# Shaping a minibinder for a mycobacterial STAS/SEC14 domain

The site on this STAS/SEC14 domain-containing protein from Mycobacteriaceae poses a problem of mixed chemistry. Its helices present aliphatic and aromatic side chains, with charged groups among them. A binder has to cover the oily surface without leaving those charges cut off from both water and bonding partners. All structures and binding effects here are model predictions, and experiments might show something different.

Target sequence: MIEVLQDMPAGVAGIRVSGRVTANDFHQFTPALDRMLDTDEIRFVEVIGSDYEGFGPGGLLADVKQGFRTIKHLRGFKRTAVVTDKEWIGHTLHALAWMIPGEVALFGLDQIDAAKQWAAS

Starting binder sequence: QAKRLAALAAMSLIHLPPEQVKDPEATKQLLKDASEEYAEENSEDFDSDDDKKEFVNAILNAFDAIQ

A model of the two together, with the target as the first chain:
């Protein structure tokens, strides 16, 4: 599941992922993504819940294809806060951090307010 | 250009649990096919065929880096 988060600081977009994320979830998310990209300062919070189980049917391919839609906006990425307690996500972030656009920071699930404030800064 | 474009694949890979990669070669082929399809459908976003190849290879290298 992909949910658009409410109660974000001004200029910050947020989502929460949970359970299995499928191609249908990404298709339903596309209009929200387009709205989030309609700016030249992209500040983002992604909460990856403890109930996140990875990709369901077509999920990885859809995630990659939706990522390609952001190519034209890459220079607009300022800050991305990843909020999760899953240790393997932290490992992957450290391995790939040099490639990720803008500033990226990892926060625990008990630190979501700090993540929002950091993304907005 | 290719390094910037590969950054997007890196963002997708943080969502991929290690236990879901039961067949890395099949996963890598899926990533290759998707990135090649994108490059052909959006040829205007690339300077050359070499730029497209660099884009595809950068995505595959990012996947290899987390294995």
């Amino acid at each position: 599941m992909i949910e658009v988060l409410q109660d974000m600081p001004a200029g910050v977009a947020g989502i929460r992922v949970s359970g299995r994320v499928t191609a249908n979830d990404f298709h339903q998310f596309t209009p929200a993504l387009d709205r989030m990209l309609d700016t030249d300062e992209i500040r983002f919070v992604e909460v990856i819940g403890s109930d996140y189980e990875g990709f369901g049917p077509g999920g990885l391919l859809a995630d990659v294809k939706q990522g390609f839609r952001t190519i034209k906006h890459l220079r607009g990425f300022k800050r991305t806060a990843v909020v999760t307690d899953k240790e393997w996500i932290g490992h992957t972030l450290h391995a790939l951090a040099w490639m990720i656009p803008g500033e990226v920071a990892l926060f625990g699930l008990d630190q979501i307010d700090a993540a929002k404030q950091w993304a907005a800064s | 250009q290719a390094k910037r474009l590969a950054a997007l694949a890196a963002m997708s890979l943080i969502h991929l649990p290690p236990e879901q990669v039961k067949d890395p070669e099949a996963t890598k082929q899926l990533l290759k096919d998707a990135s090649e399809e994108y490059a052909e459908e959006n040829s205007e976003d690339f300077d050359s065929d070499d730029d497209k190849k660099e884009f595809v290879n950068a995505i595959l290298n990012a996947f290899d880096a987390i294995q």

The binder has 67 residues in three helices. The first helix supplies much of the interface, and its His15 hydrogen-bonds to target Glu46 and Asp63. Every edit is made in the binder, and each variant is compared with the baseline, the best design up to that point.

## Lysine in place of Leu5

Leu5, in the first helix, rests against target Ile71. With lysine in its place, predicted affinity is far higher, and this variant becomes the baseline. Lys5 still touches Ile71, while binder Leu8 gains target Phe77 and Pro101. Lysine may suit a partly exposed position, offering its hydrocarbon stem to the target and its charge to water.

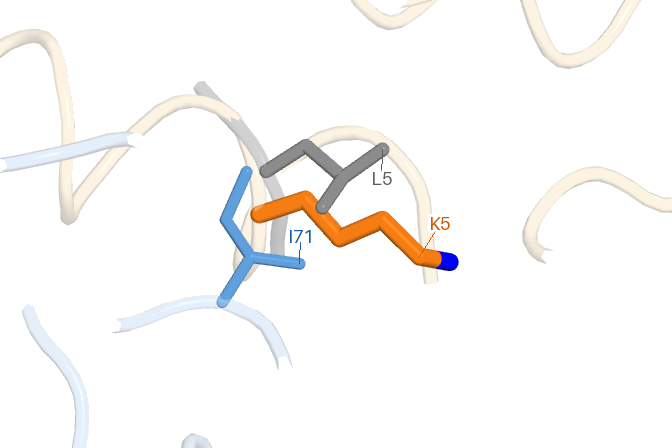
Lysine (orange) in place of Leu5 (gray), beside target Ile71 (blue). Here and below, any dashes link polar atoms that lie close in one sampled model; only those that persist from model to model count as bonds in the text.

## Isoleucine in place of Lys5

Isoleucine now takes the place of Lys5 against target Ile71. The result is a large predicted loss, so lysine stays. Ile5 keeps that contact, but binder Leu8 loses target Phe77 and Pro101. Both purely hydrophobic residues trail lysine, perhaps because they seat the helix differently.

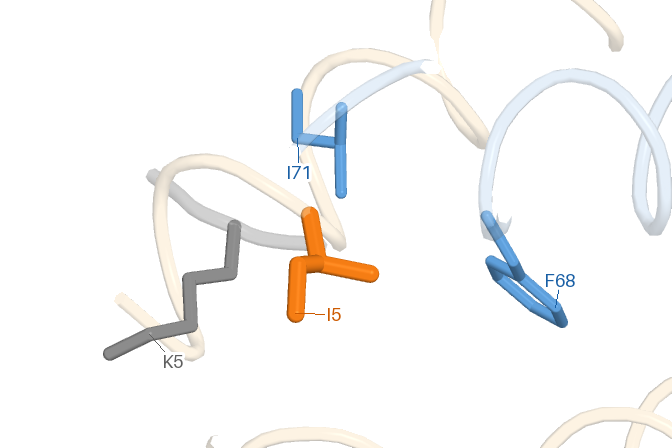
Isoleucine in place of Lys5, with target Phe68 and Ile71.

## Alanine in place of Ser12, isoleucine in place of Thr27

Ser12 hydrogen-bonds to target Asp63 and the backbone of Val64, while Thr27, in the second helix, grazes target Leu60. Alanine at 12 with isoleucine at 27 is predicted to improve binding, and both are carried forward. Ala12 touches the same residues without hydrogen bonds, Ile27 still only grazes Leu60, and binder Met11 and Ile14 gain target Leu93 and Val82, respectively. Better nonpolar packing may be responsible, but neither edit can be credited alone.

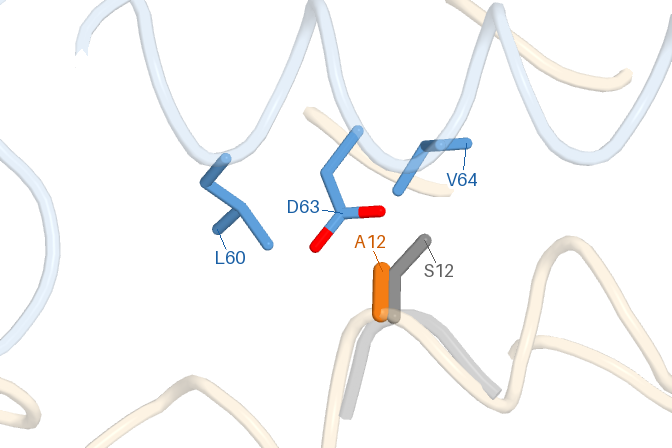
Alanine in place of Ser12, with target Leu60, Asp63 and Val64.

## Asparagine in place of Gln1

Gln1 has no lasting contact with the target. Shortening it to asparagine leaves predicted affinity about the same, and the baseline stands. Asn1 is equally unengaged, as might be expected at a free chain end.

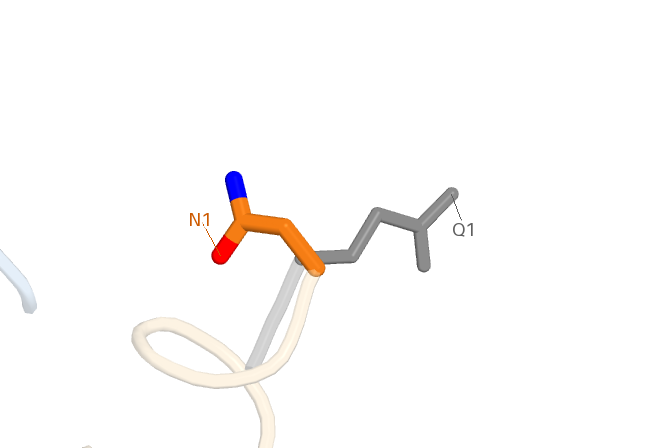
Asparagine in place of Gln1, with no target residue near enough to draw.

## Leucine in place of Ala9

Ala9, in the first helix, lies against target Gly67 and Phe68. The leucine variant scores below the baseline and is set aside. Leu9 finds no stable partner, and binder Met11 loses target Leu93 and Ile100. There is probably too little room between the helices for this larger side chain.

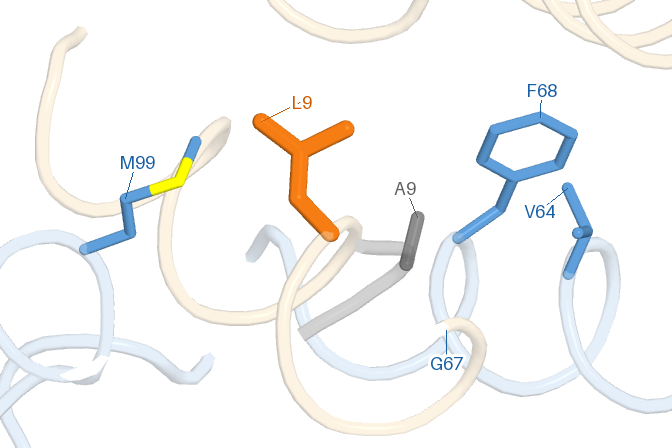
Leucine in place of Ala9, with target Val64, Gly67, Phe68 and Met99.

## Glutamine in place of Asp45

The loop residue Asp45 touches target Ile71 and forms a salt bridge with Lys72. Glutamine here brings no clear predicted change and is not kept. Gln45 simply leans on Lys72. The salt bridge may be worth little, as is common where water competes for both charges.

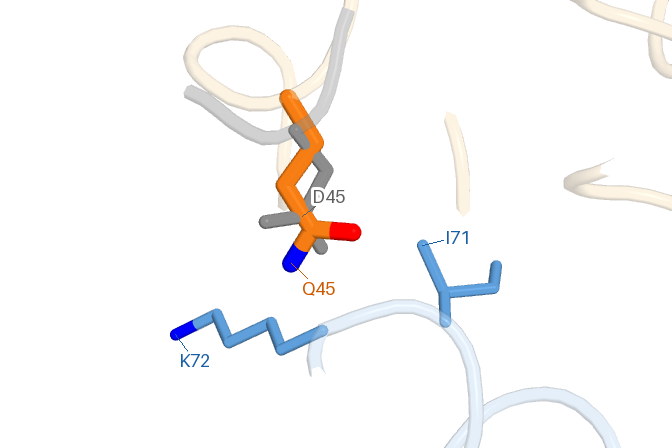
Glutamine in place of Asp45, with target Ile71 and Lys72.

## Lysine in place of Ala9

Lysine takes the place of Ala9, opposite target Gly67 and Phe68. This edit is predicted to impair binding, so alanine remains. Lys9 reaches target Val64 and Phe68, but binder Met11 and Ile14 lose Leu93 and Val82 on the target. Even a flexible side chain seems too bulky here.

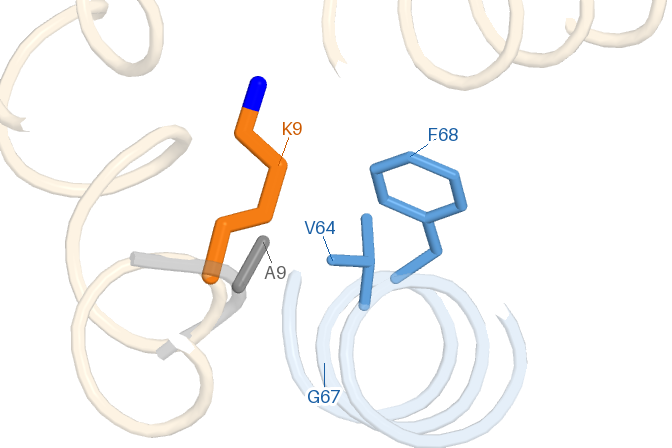
Lysine in place of Ala9, with target Val64, Gly67 and Phe68.

## Serine in place of Ala12, arginine in place of His15

Ala12 touches target Asp63 and Val64; His15 hydrogen-bonds to target Glu46 and Asp63 and lies against Phe55. With serine at 12 and arginine at 15, predicted affinity is lower, and neither is kept. Ser12 regains hydrogen bonds and Arg15 forms salt bridges with both acids, while binder Met11 loses target Leu93. The polar contacts may not repay the cost of shedding water, though the two edits' effects cannot be separated.

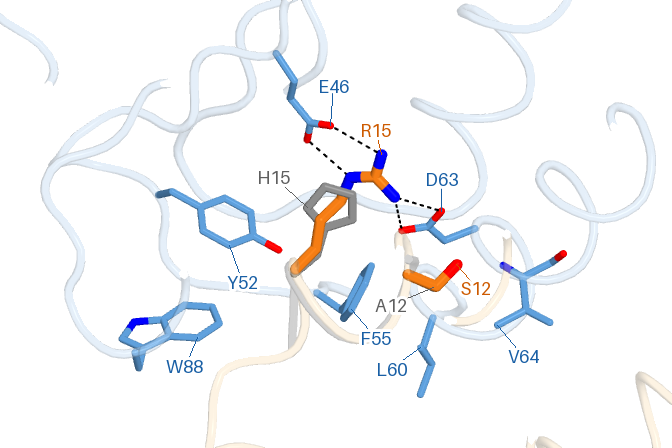
Arginine in place of His15 and serine in place of Ala12, with target residues including Glu46, Phe55, Asp63 and Val64.

## Tryptophan in place of Pro18

Pro18, in the loop after the first helix, sits against target Trp88. Tryptophan here gives a predicted loss and is dropped. Trp18 trades that contact for a hydrogen bond to target Thr92, and binder Gln20 lets go of target Gly54 and Phe55. Proline's rigid ring may hold the loop in a useful shape.

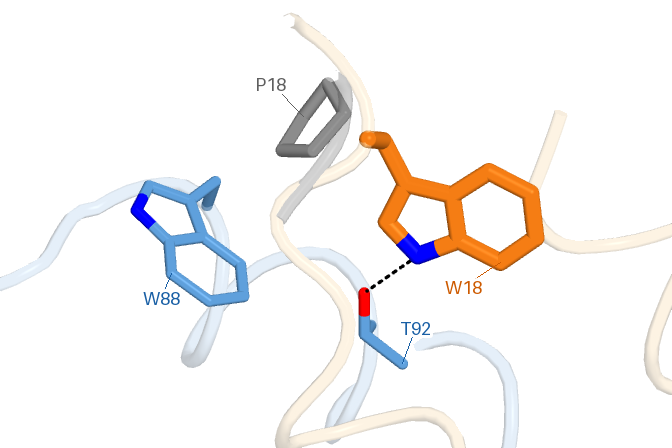
Tryptophan in place of Pro18, with target Trp88 and Thr92.

## Aspartate in place of Ser35

Ser35, in the second helix, lightly brushes target Phe68. The aspartate variant scores far below the baseline, so serine stays. Asp35 has no persistent target partner, and contacts shift along the first helix, where Lys3 loses target Trp98 and Leu8 loses target Phe77. A carboxylate may be costly to bury near an aromatic ring, unsettling the whole pose.

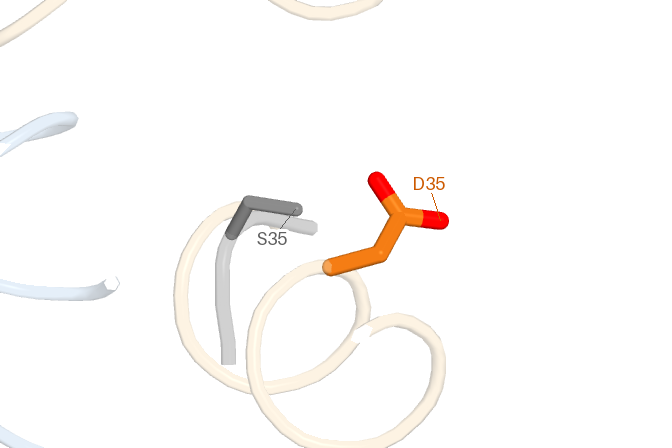
Aspartate in place of Ser35, with the old binder overlaid on the new pose and no target residue near enough to draw.

## Histidine in place of Ala9, tryptophan in place of Phe55

Ala9 meets target Gly67 and Phe68, and the binder's own Phe55, in the third helix, meets target Phe68 and Ile71. Histidine and tryptophan together are predicted to impair binding, and the baseline holds. Trp55 keeps the same partners, His9 touches only Phe68, and binder Lys5 loses target Ile71. Crowding at position 9 would fit the earlier variants, but tryptophan may also contribute.

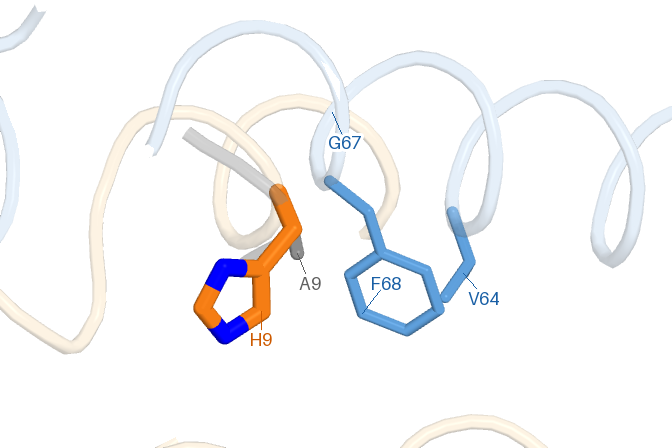
Histidine in place of Ala9, with target Val64, Gly67 and Phe68.

## Histidine in place of Arg4

Arg4 makes glancing contact with target Leu74, Met99, Ile100 and Pro101. Histidine here scores about level with the baseline and is not adopted. His4 hydrogen-bonds to the backbone of Met99, while binder Met11 loses target Leu93, and these changes may offset each other.

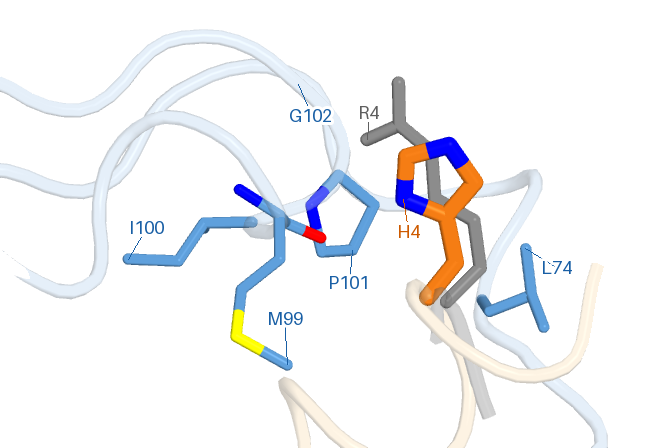
Histidine in place of Arg4, with target Leu74 and Met99 through Gly102.

## Glycine in place of Ala9

Glycine removes the methyl group that Ala9 sets against target Gly67 and Phe68. Predicted affinity is higher, making this the new baseline. Gly9 itself only skims the target, but binder Leu30, Leu31 and Glu37 gain target Leu60, Val64 and Lys65, the last through a salt bridge. Glycine usually destabilizes a helix, yet here it may let the neighboring helix settle closer to the target.

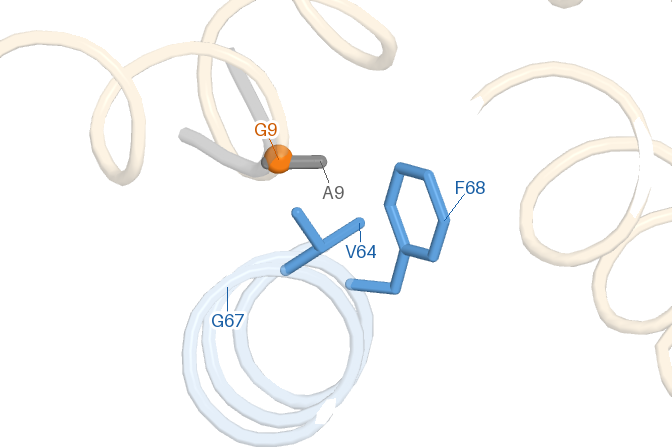
Glycine in place of Ala9, with target Val64, Gly67 and Phe68.

## Leucine in place of Asp45

Asp45 still touches target Ile71 and pairs with Lys72. Predicted binding is essentially unchanged with leucine, so aspartate is retained. Leu45 rests against Lys72, and the salt bridge from binder Glu44 disappears too. Charge pairing in this loop again appears dispensable.

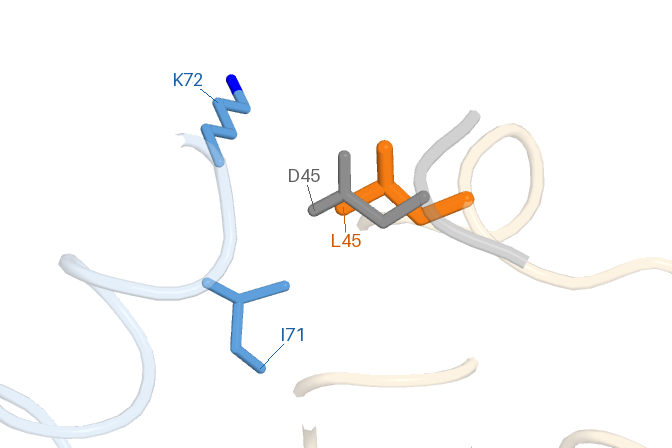
Leucine in place of Asp45, with target Ile71 and Lys72.

## Tyrosine in place of Lys3

Lys3, early in the first helix, lies along target Trp98. Tyrosine yields neither a clear predicted gain nor a loss, and lysine stays. Tyr3 reaches target Met99 as well as Trp98, while binder Leu31 loses target Val64. Extra contact at this edge seems to add little.

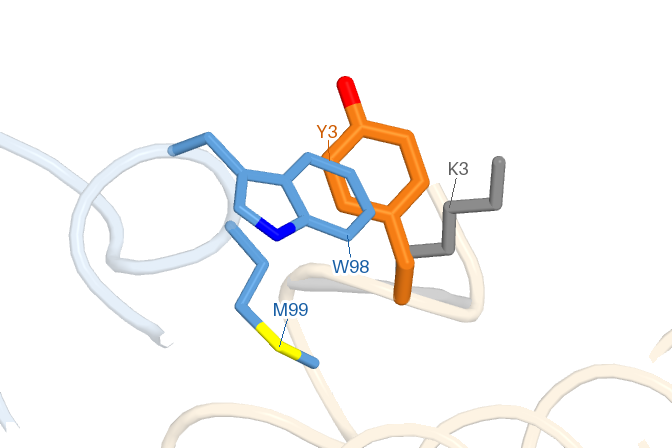
Tyrosine in place of Lys3, with target Trp98 and Met99.

## Phenylalanine in place of Ile27

In the current baseline, Ile27 sits against target Leu60. Phenylalanine here is predicted to impair binding severely and is not kept. Phe27 still touches Leu60, but binder Leu30 loses target Leu61, Ile14 loses target Val82, and Arg4 loses its hydrogen bond to target Ile100. Such scattered losses suggest that the ring acts as a wedge.

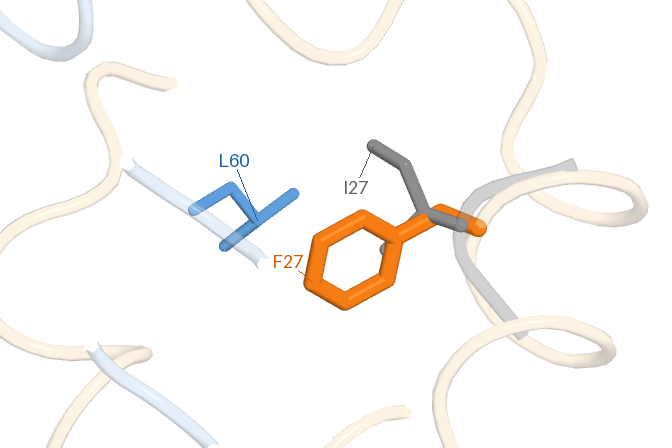
Phenylalanine in place of Ile27, with target Leu60.

## Glycine in place of Ala7, glutamate in place of Leu30

Ala7 contacts target Met99 and Ile100, and Leu30 covers target Leu60 and Leu61. With glycine at 7 and glutamate at 30, the variant scores about the same as the baseline, which stands. Both new residues make only faint contact, while binder Ala10, Leu13 and Ile14 gain target Met99, Leu96 and Ile89. That packing may compensate, although each edit's own effect is unknown.

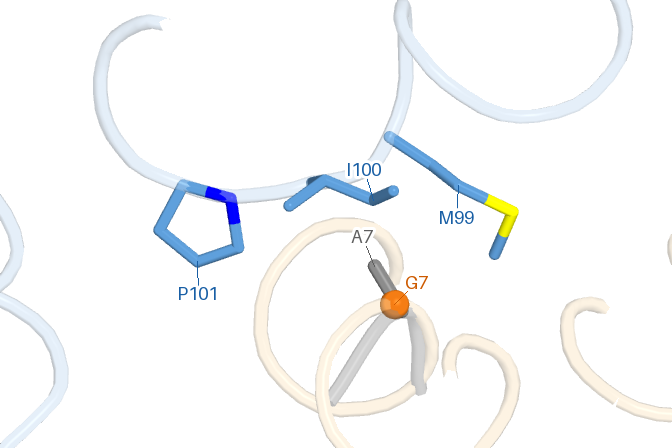
Glycine in place of Ala7, with target Met99, Ile100 and Pro101.

## The resulting design

The best design overall carries lysine in place of Leu5, glycine in place of Ala9, alanine in place of Ser12 and isoleucine in place of Thr27. Its predicted affinity is far higher than that of the starting binder, and its interface is modelled with confidence.

Final binder sequence: QAKRKAALGAMALIHLPPEQVKDPEAIKQLLKDASEEYAEENSEDFDSDDDKKEFVNAILNAFDAIQ

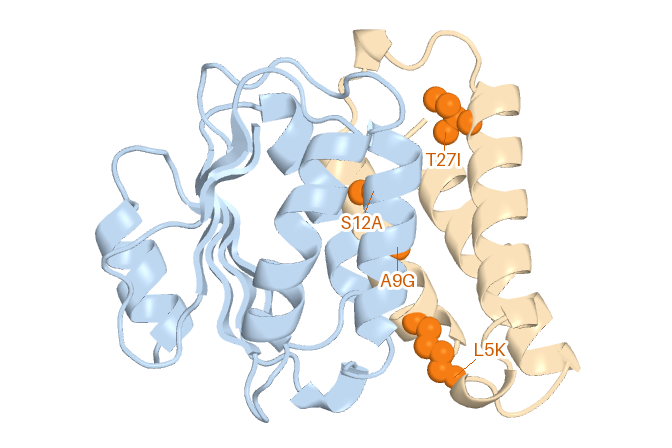
The final complex, with the target pale blue, the binder pale orange and the side chains that differ from the start as orange spheres.

## What this target wants from a binder

The predictions favor a close-fitting, largely nonpolar first helix. Binder Leu8 nestles among target Ile71, Leu74 and Phe77, Met11 meets target Ile100, and Ile14 reaches target Val82 and Leu93. Binder His15 supplies hydrogen bonds to the acids Glu46 and Asp63, while Pro17 and Pro18 cover target Trp88. From the other helices, binder Tyr38, Phe55 and Ile59 surround target Phe68.

Around this core, the predictions favor lysine over leucine or isoleucine at binder position 5, and glycine at 9. Alanine at 12 and isoleucine at 27 are supported as a pair. Positions 1, 3, 4 and 45 appear indifferent to the edits tried.

The computed results argue against bulk at 9, tryptophan at 18, phenylalanine at 27, a negative charge at 35, and serine at 12 combined with arginine at 15. An added hydrogen bond or salt bridge does not by itself bring a predicted gain. The favored side chains appear to be those that let the rest of the hydrophobic face stay seated.